# Side-chain swaps in a minibinder for a plasmid mobilization protein

The target is a plasmid mobilization protein from Burkholderiaceae.

Target sequence: MAKQRTADGQKEPLTRRINARLTEAEHALIEEKRAAAGMNASEFFRECVLTNRTQIVARPQASGDRKHLLYAVNKVGNNLNQLAHAVNTAHRTERVSEATYLSVLDHLRWFQQYLKGMVDRVD

Starting minibinder: MSEEEKEERKAKKRFKKMIKSFKKKVKELKEEGSDENNKEAVKIYKLMIKIAKGQIKIPDILLS

In silico complex, binder last:
């Protein structure tokens, strides 16, 4: 087990391991930065993660905020289905122009893409 | 400001711009007349306003 000194000079044993899977490109970049810093893997990881030099953006919580978000997503999803049905019906019955139909389809695609991105962030 | 907060602010601004555009279109359609095609288009644009307003709530939840 590797040891590192505490702030008061006492050595504490390093007894815990963290594992991560990386793409080849990610591994190469991390190794380049580690070597440039002159640190071993443990020193580099702890320096980057445990100091105030790295900003970590927390993902949304899975508790009550996630429940509120899923409810909002579901309501919008229902309205998107309603829009799709309404515009297709109106187009089929010749109640809207082709220009209006195509414009609404473009907006529908944008709304669906945004909603999908939000669902992916919740999961 | 984090990158996630910047993206949510951009999304909210974009939905607000869409809502303004849709409301303008509704006004134009109503001024063109009250035939069935204009009435149907108005209903569809109003539904798009409802959707955009609902989607704005998602950034508000994430930023709160």
């Amino acid at each position: 087990m590797a040891k590192q000194r505490t702030a008061d000079g006492q050595k504490e044993p390093l007894t815990r391991r963290i594992n991560a899977r990386l793409t080849e490109a990610e591994h190469a970049l991390i190794e380049e930065k580690r070597a440039a810093a002159g640190m071993n893997a443990s020193e580099f990881f702890r320096e980057c993660v445990l100091t105030n030099r790295t900003q970590i953006v927390a993902r949304p919580q899975a508790s009550g905020d996630r429940k509120h978000l899923l409810y909002a997503v579901n309501k919008v999803g229902n309205n998107l289905n309603q829009l799709a049905h309404a515009v297709n019906t109106a187009h089929r019955t010749e109640r809207v122009s082709e220009a209006t139909y195509l414009s609404v389809l473009d907006h529908l695609r944008w709304f669906q893409q945004y909603l999908k991105g939000m669902v992916d962030r919740v999961d | 400001m984090s990158e996630e907060e910047k993206e949510e602010r951009k999304a909210k601004k974009r939905f607000k711009k869409m809502i303004k555009s849709f409301k303008k279109k509704v006004k134009e359609l109503k001024e063109e007349g009250s035939d069935e095609n204009n009435k149907e288009a108005v209903k569809i644009y109003k539904l798009m306003i409802k959707i955009a307003k609902g989607q704005i709530k998602i950034p508000d939840i994430l930023l709160s």

All structures and binding effects described here are computed, and none is measured.

## Design 1

The predicted effect of I19V + A41Q + Q55Y + D60N on binding is neutral, judged against the reference, the best design so far, which is initially the starting binder.

On binder helix 2, Y55 keeps glutamine's contacts with target V76, F111 and Y114 and also reaches L115 and M118. Q41 rests against target V96, which alanine only grazed, while binder positions 19 and 60 make no lasting contact. Losses at binder A52 and P59 may offset the gains. The reference stays.

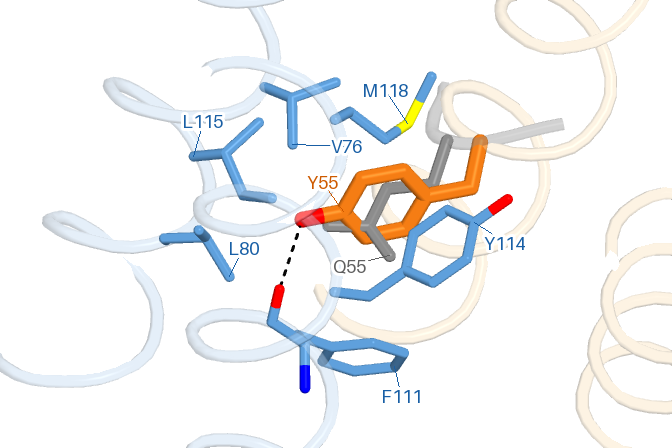
Q55Y beside target V76, F111, Y114, L115 and M118, with the old side chain gray, the new one orange and target residues blue. In every panel, a dashed line is a polar contact in that particular model; a bond that most other predictions lack is treated as absent in the text.

## Design 2

As a variant of the reference, A11F + Y45R + Q55S is predicted to be a much weaker binder.

No reliable pose emerges, so any explanation is inference. Serine is probably too short to fill Q55's place among target V76, F111 and Y114. Phenylalanine may crowd the spot where A11, on binder helix 1, meets target Y114. Binder Y45 made only glancing contacts. The swaps are dropped.

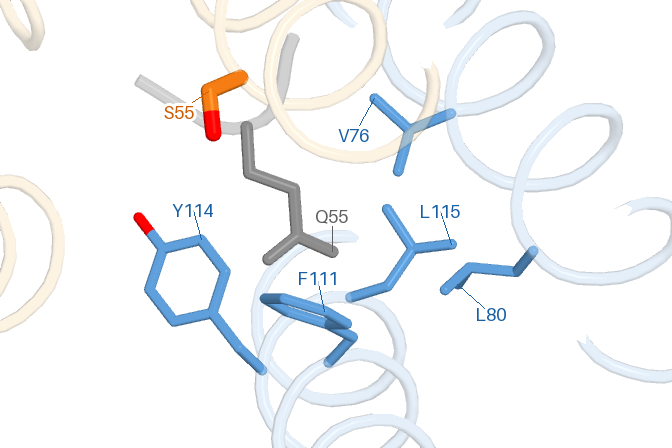
Q55S laid onto the reference pose, near target V76, F111 and Y114.

## Design 3

Once A11D + R14M + N37A + L47I is in the sequence, predicted affinity is essentially unchanged.

On binder helix 1, D11 adds a hydrogen bond to target Y114 and a salt bridge to R121, while M14 extends from target W110 to Y114. However, the pose shifts: on binder helix 2, A37 hardly reaches target R95, I47 loses Q82, and M48 leaves L83 and V104. One helix seems to gain what the other loses, and the reference stays.

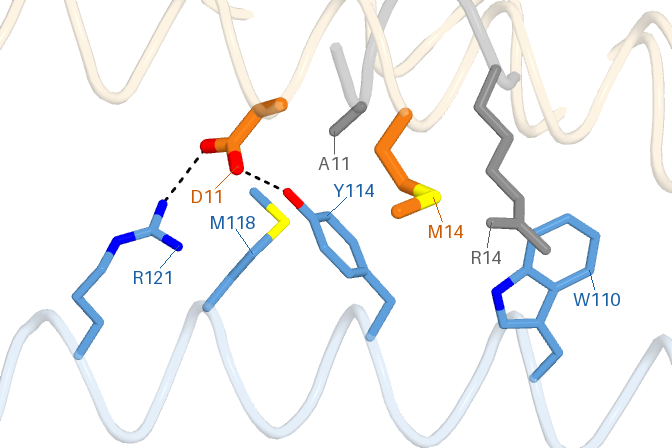
A11D + R14M with target W110, Y114, M118 and R121.

## Design 4

With E36W + A41Y + Y45Q + I51Y, computed binding comes out far weaker than for the reference.

The complex cannot be placed with confidence. Binder I51 sat among target N79, L80, L83 and F111, where a tyrosine ring may not fit. E36W also removes the acid that paired with target R95. No single swap can be blamed, and none is kept.

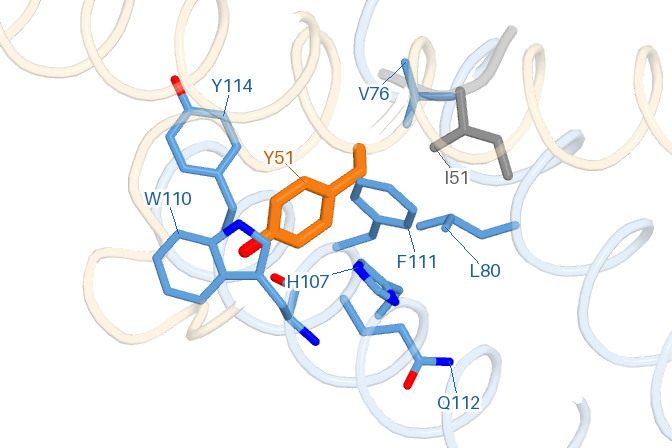
I51Y superimposed on the reference pose, near target V76, L80 and F111.

## Design 5

E4Y + F22Q + I44A + L47Q appears strongly detrimental to predicted binding.

This variant has no dependable pose either. Binder F22 lay against target H107 and F111, I44 against V87 and V104, and L47 against Q82 and L83. Making all three smaller or more polar probably strips away hydrophobic packing on both helices. Binder position 4 also loses the charge that paired with target R121. The reference stays.

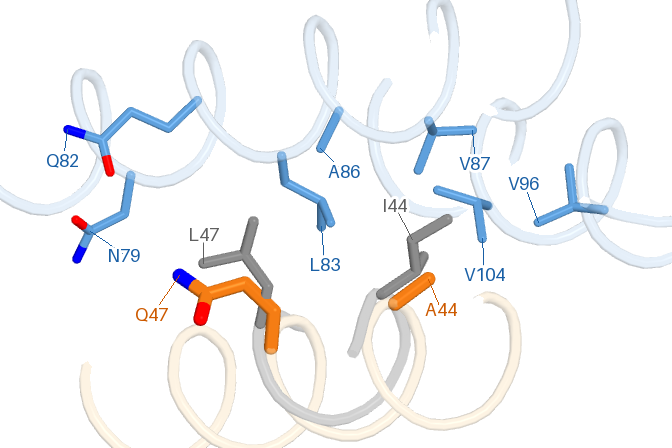
I44A + L47Q with target Q82, L83, V87 and V104.

## Design 6

When L47I + K57E is modeled, the complex is about as stable as the reference.

Binder I47 meets target Q82 and L83 just as leucine did, suggesting that either branched side chain suits this spot. Binder position 57 has no persistent contact with either charge. Neither swap is adopted here.

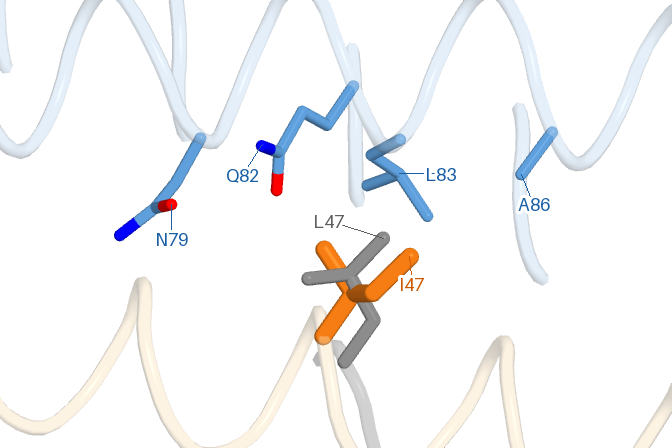
L47I beside target N79, Q82, L83 and A86.

## Design 7

The predicted effect of S2T + A11D + L47I + Q55L on binding is an improvement.

Binder L55 gives up glutamine's hydrogen bond to the backbone of target F111, but keeps the packing on V76, F111 and Y114 and adds L115. Leucine plausibly suits this largely nonpolar patch better. Binder D11 hydrogen-bonds to target Y114, I47 keeps leucine's partners, and T2 makes no lasting contact.

A11D and L47I have both appeared in neutral designs, which points toward Q55L without isolating it. All four swaps enter the new reference.

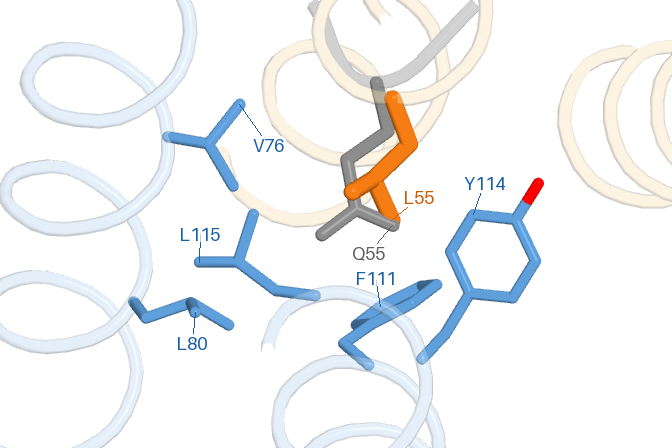
Q55L among target V76, L80, F111, Y114 and L115.

## Design 8

F15Y + P59A + I61V is predicted to bind about as well as the reference.

On binder helix 1, Y15 keeps target W110 and Y114 but loses F111. At the end of binder helix 2, A59 lets go of target M118, and V61 keeps L69 but not H68. Binder I58 and L62 pick up target L69 and M118, respectively, perhaps compensating. The reference stays.

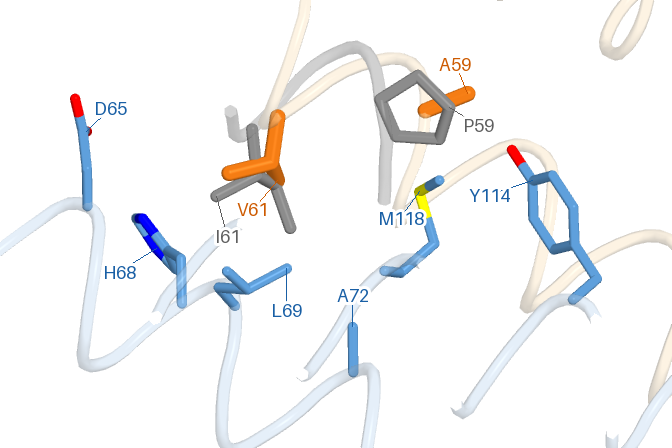
I61V + P59A near target H68, L69, Y114 and M118.

## Design 9

With R14M + L55F in the sequence, affinity is expected to stay about the same.

Binder M14 lies on target W110 as arginine did, so that contact seems not to need a charge. Binder F55 retains leucine's partners and adds target M118. The site evidently has room for a ring, but with no net gain the swaps are set aside.

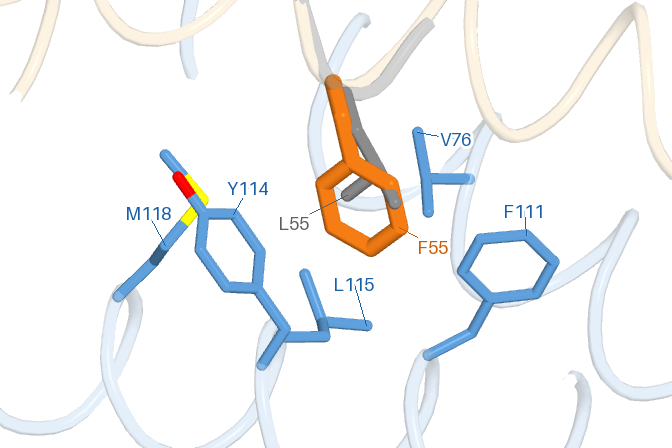
L55F with target V76, F111, Y114, L115 and M118.

## Design 10

With E8L + A41Q, predicted binding comes out stronger than for the reference.

In the reference, E8 on binder helix 1 has no stable contact; leucine lightly brushes target Y114 and R121, and neighboring binder E7 gains a salt bridge to R121. Binder Q41 reaches target V96 more fully than alanine.

Binder F22 and M48 lose target F111, however, and A41Q was also part of neutral design 1, so the contacts only partly explain the gain. This design becomes the reference.

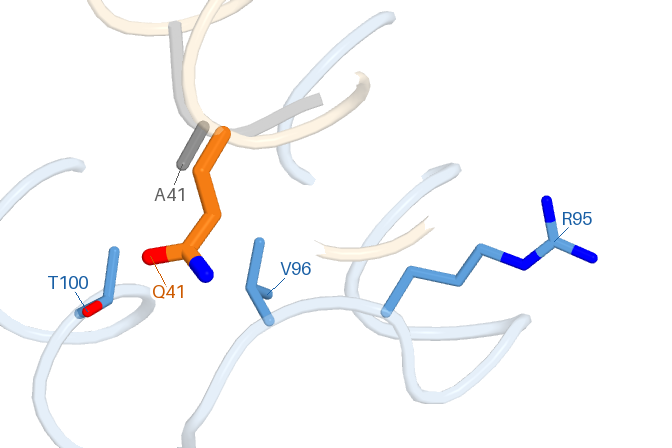
A41Q near target R95, V96 and T100.

## Design 11

K24A + E36K appears inconsequential for predicted binding.

Binder position 24 makes no sustained contact before or after. Early in binder helix 2, K36 still lies against R95 in a target loop, but the salt bridge gives way to two nearby positive charges. The absence of a penalty suggests that the bridge contributes little, perhaps because water screens it. The reference stays.

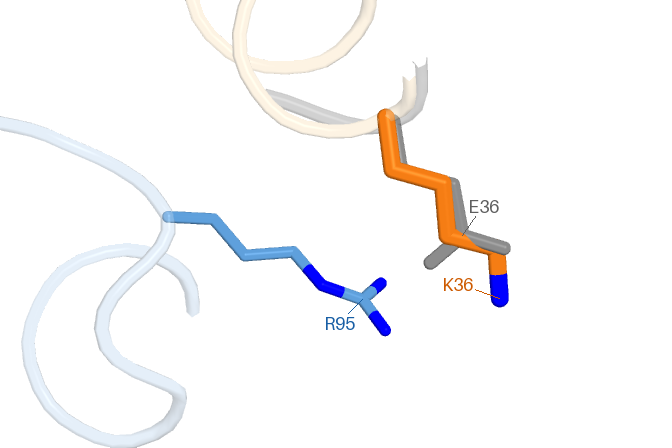
E36K next to target R95.

## Design 12

When E36K + N37A + P59I is modeled, the complex is stabilized relative to the reference.

Binder K36 and A37 both rest on target R95, and binder E40 takes over the salt bridge to it. Binder I59 skims target Y114, as proline did, and now M118 too. Elsewhere, binder F15 gains target F111 and I47 gains N79.

Alanine and isoleucine generally suit a helix better than asparagine and proline, which may help seat helix 2, though no swap is isolated. All three enter the new reference.

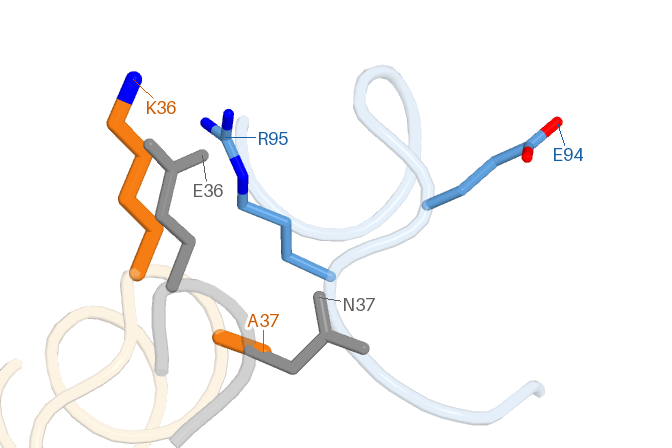
E36K + N37A beside target E94 and R95.

## Design 13

The computed effect of I51Q + I58Y on binding is a large reduction.

Binder Q51 hydrogen-bonds to the backbone of target V76 but loses L83. A polar amide probably sits poorly beside target L80 and F111, even with that bond. The bulkier binder Y58 keeps target V73 and M118 while trading A72 for L69. Either swap could contribute, and both are dropped.

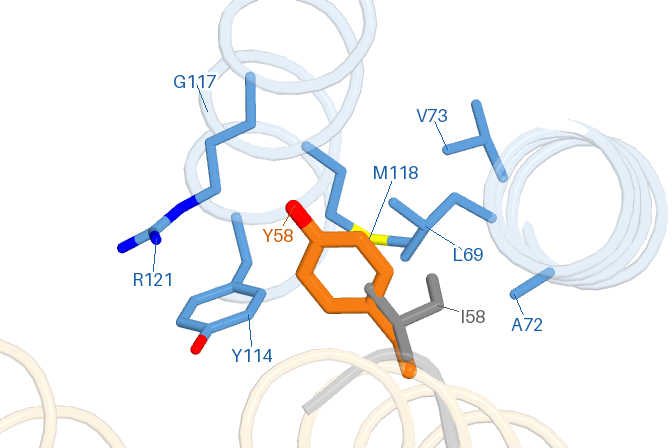
I58Y with target L69, A72, V73 and M118.

## Design 14

F15Y + A37S + I51M is predicted to make a weaker binder than the reference.

Binder Y15 adds a hydrogen bond to target W110, and S37 adds one to the backbone of R95. Binder M51 stays nonpolar but gives up target L83 for V76, while I47 loses N79. Since F15Y was tolerated in design 8, altered packing around position 51 is a reasonable suspect. The reference stays.

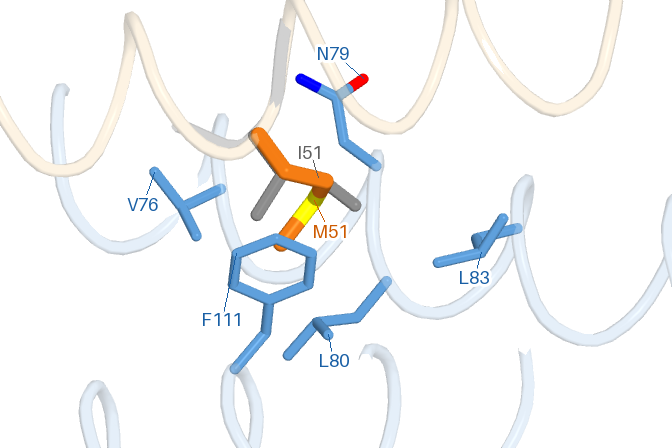
I51M among target V76, N79, L80, L83 and F111.

## Design 15

Once F15M + E40R + I51L is in the sequence, predicted affinity is much lower.

Binder M15 loses target F111, and R40 places a positive charge where glutamate paired with target R95. Binder L51 keeps all of isoleucine's partners and adds target V76, although I47 again loses N79. Any fault in leucine would presumably be one of shape, and the other swaps could account for the drop. None is kept.

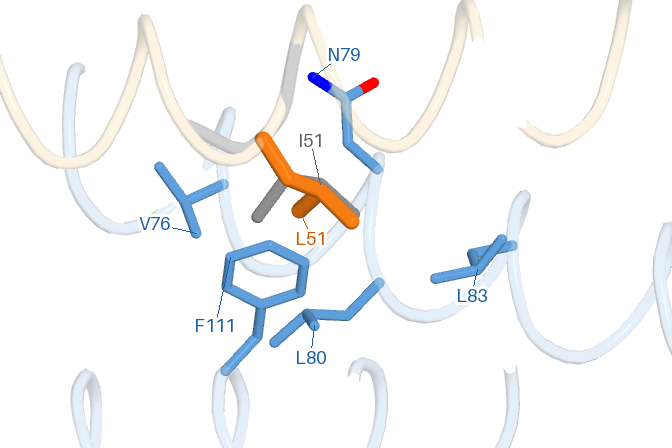
I51L with target V76, N79, L80, L83 and F111.

## Design 16

With E40A + Q41L, modeled binding comes out about equal to the reference.

Binder A40 still touches target R95 but loses the salt bridge and the contact with A90. Binder L41 covers target V96 as glutamine did. Unless leucine masks a loss, this salt bridge also seems dispensable. The reference stays.

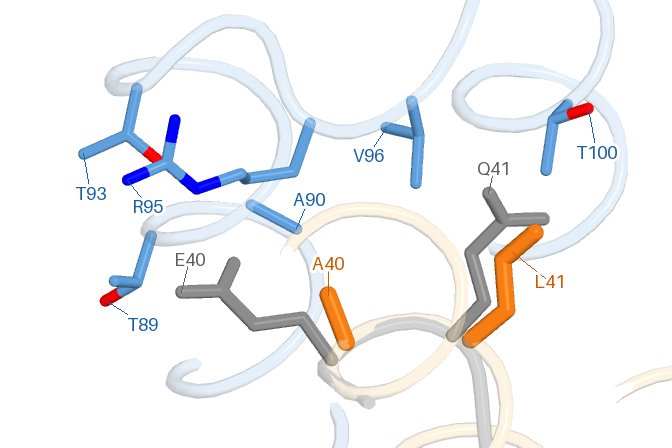
E40A + Q41L near target A90, R95 and V96.

## Design 17

F15V + A37L + E40R + I59A appears detrimental to predicted binding.

The smaller binder V15 no longer reaches target F111, and D11 loses its hydrogen bond to Y114. Binder R40 loses target A90 and the salt bridge to R95. Binder L37 adds target V96, while A59 remains marginal. As in design 15, a nonaromatic residue at 15 accompanies arginine at 40, so their effects cannot be separated. The swaps are discarded.

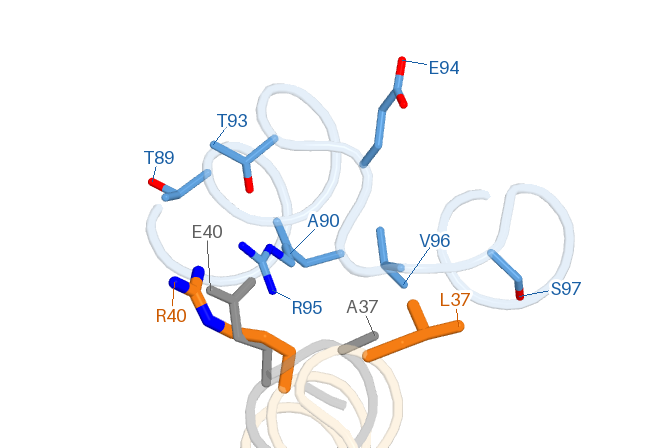
E40R + A37L beside target A90, R95 and V96.

## Design 18

When K36R + I44F + M48T + K50Y is modeled, the complex is strongly destabilized.

Binder M48 spanned target L83, V104, H107 and F111, whereas the short, polar threonine reaches only F111. Binder F44 spreads onto target L83, A90 and V96 but leaves V104. Together they probably disrupt the close fit in the middle of helix 2. Binder R36 and A37 lose target R95, and Y50 stays peripheral. The reference stays.

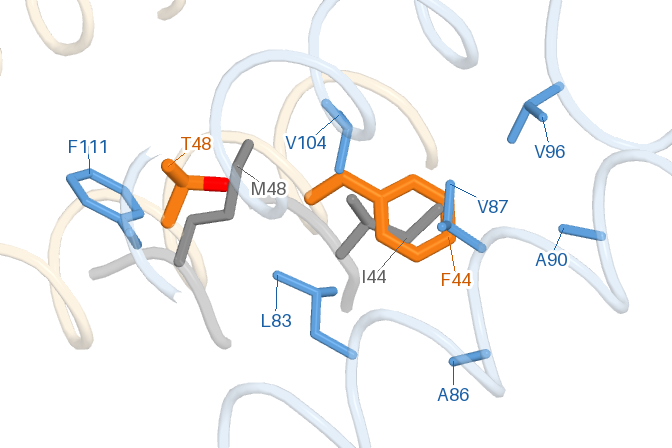
I44F + M48T with target L83, V87, V104 and F111.

## Design 19

The predicted effect of K43L + I51E + L62D on binding is a steep reduction.

Binder E51 hydrogen-bonds to target N79 but loses L83 and F111. Binder D62 abandons target L69 and V122, where leucine packed. Both swaps bring a charge to nonpolar surface, where shedding water is likely costly. Binder position 43 loses only a faint touch on target A86. The swaps are dropped.

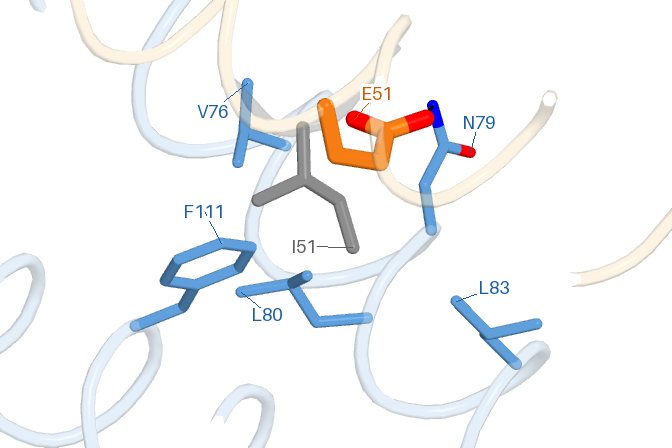
I51E near target V76, N79, L80, L83 and F111.

## What the predictions favor

The best overall is design 12, which carries S2T + E8L + A11D + E36K + N37A + A41Q + L47I + Q55L + P59I. It has a confidently modeled interface and is predicted to bind far better than the starting binder.

Final minibinder: MTEEEKELRKDKKRFKKMIKSFKKKVKELKEEGSDKANKEQVKIYKIMIKIAKGLIKIIDILLS

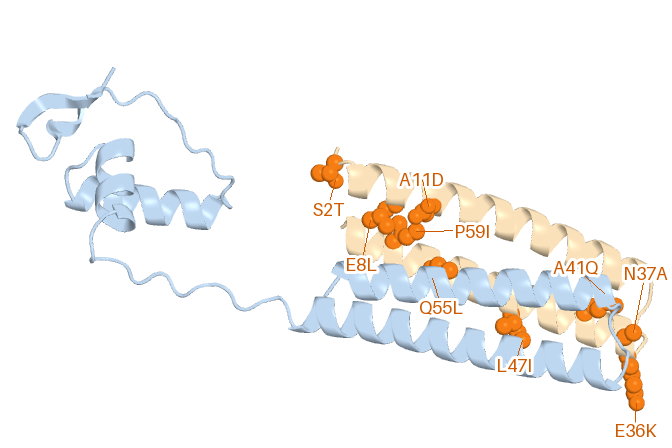
The final complex, with the target pale blue, the binder pale orange and side chains that differ from the start as orange spheres.

The predictions favor a hydrophobic stripe along binder helix 2. I44, I47, M48 and I51 cover the target surface around L83, V87, V104 and F111. Binder L55, I58, I61 and L62 continue past target V76 toward L69 and V122. Position 47 accepts leucine or isoleucine, and 55 accepts leucine or an aromatic ring. Isoleucine is the safest choice at 51: every replacement comes in a design with weaker predicted binding, though always alongside other swaps.

On binder helix 1, the models favor an aromatic residue at 15 against target W110, F111 and Y114, supported by binder M18 and F22. Binder D11 offers a hydrogen bond to target Y114. Near target R95 and V96, binder positions 36, 37 and 41 tolerate varied side chains, and individual salt bridges seem to matter little, although arginine at 40 is suspect.

The predictions argue against shrinking binder positions 44 and 48, forcing rings into 44 or 51, and putting polar or charged groups at 51 or acid at 62. New hydrogen bonds do not appear to make up for lost hydrophobic fit.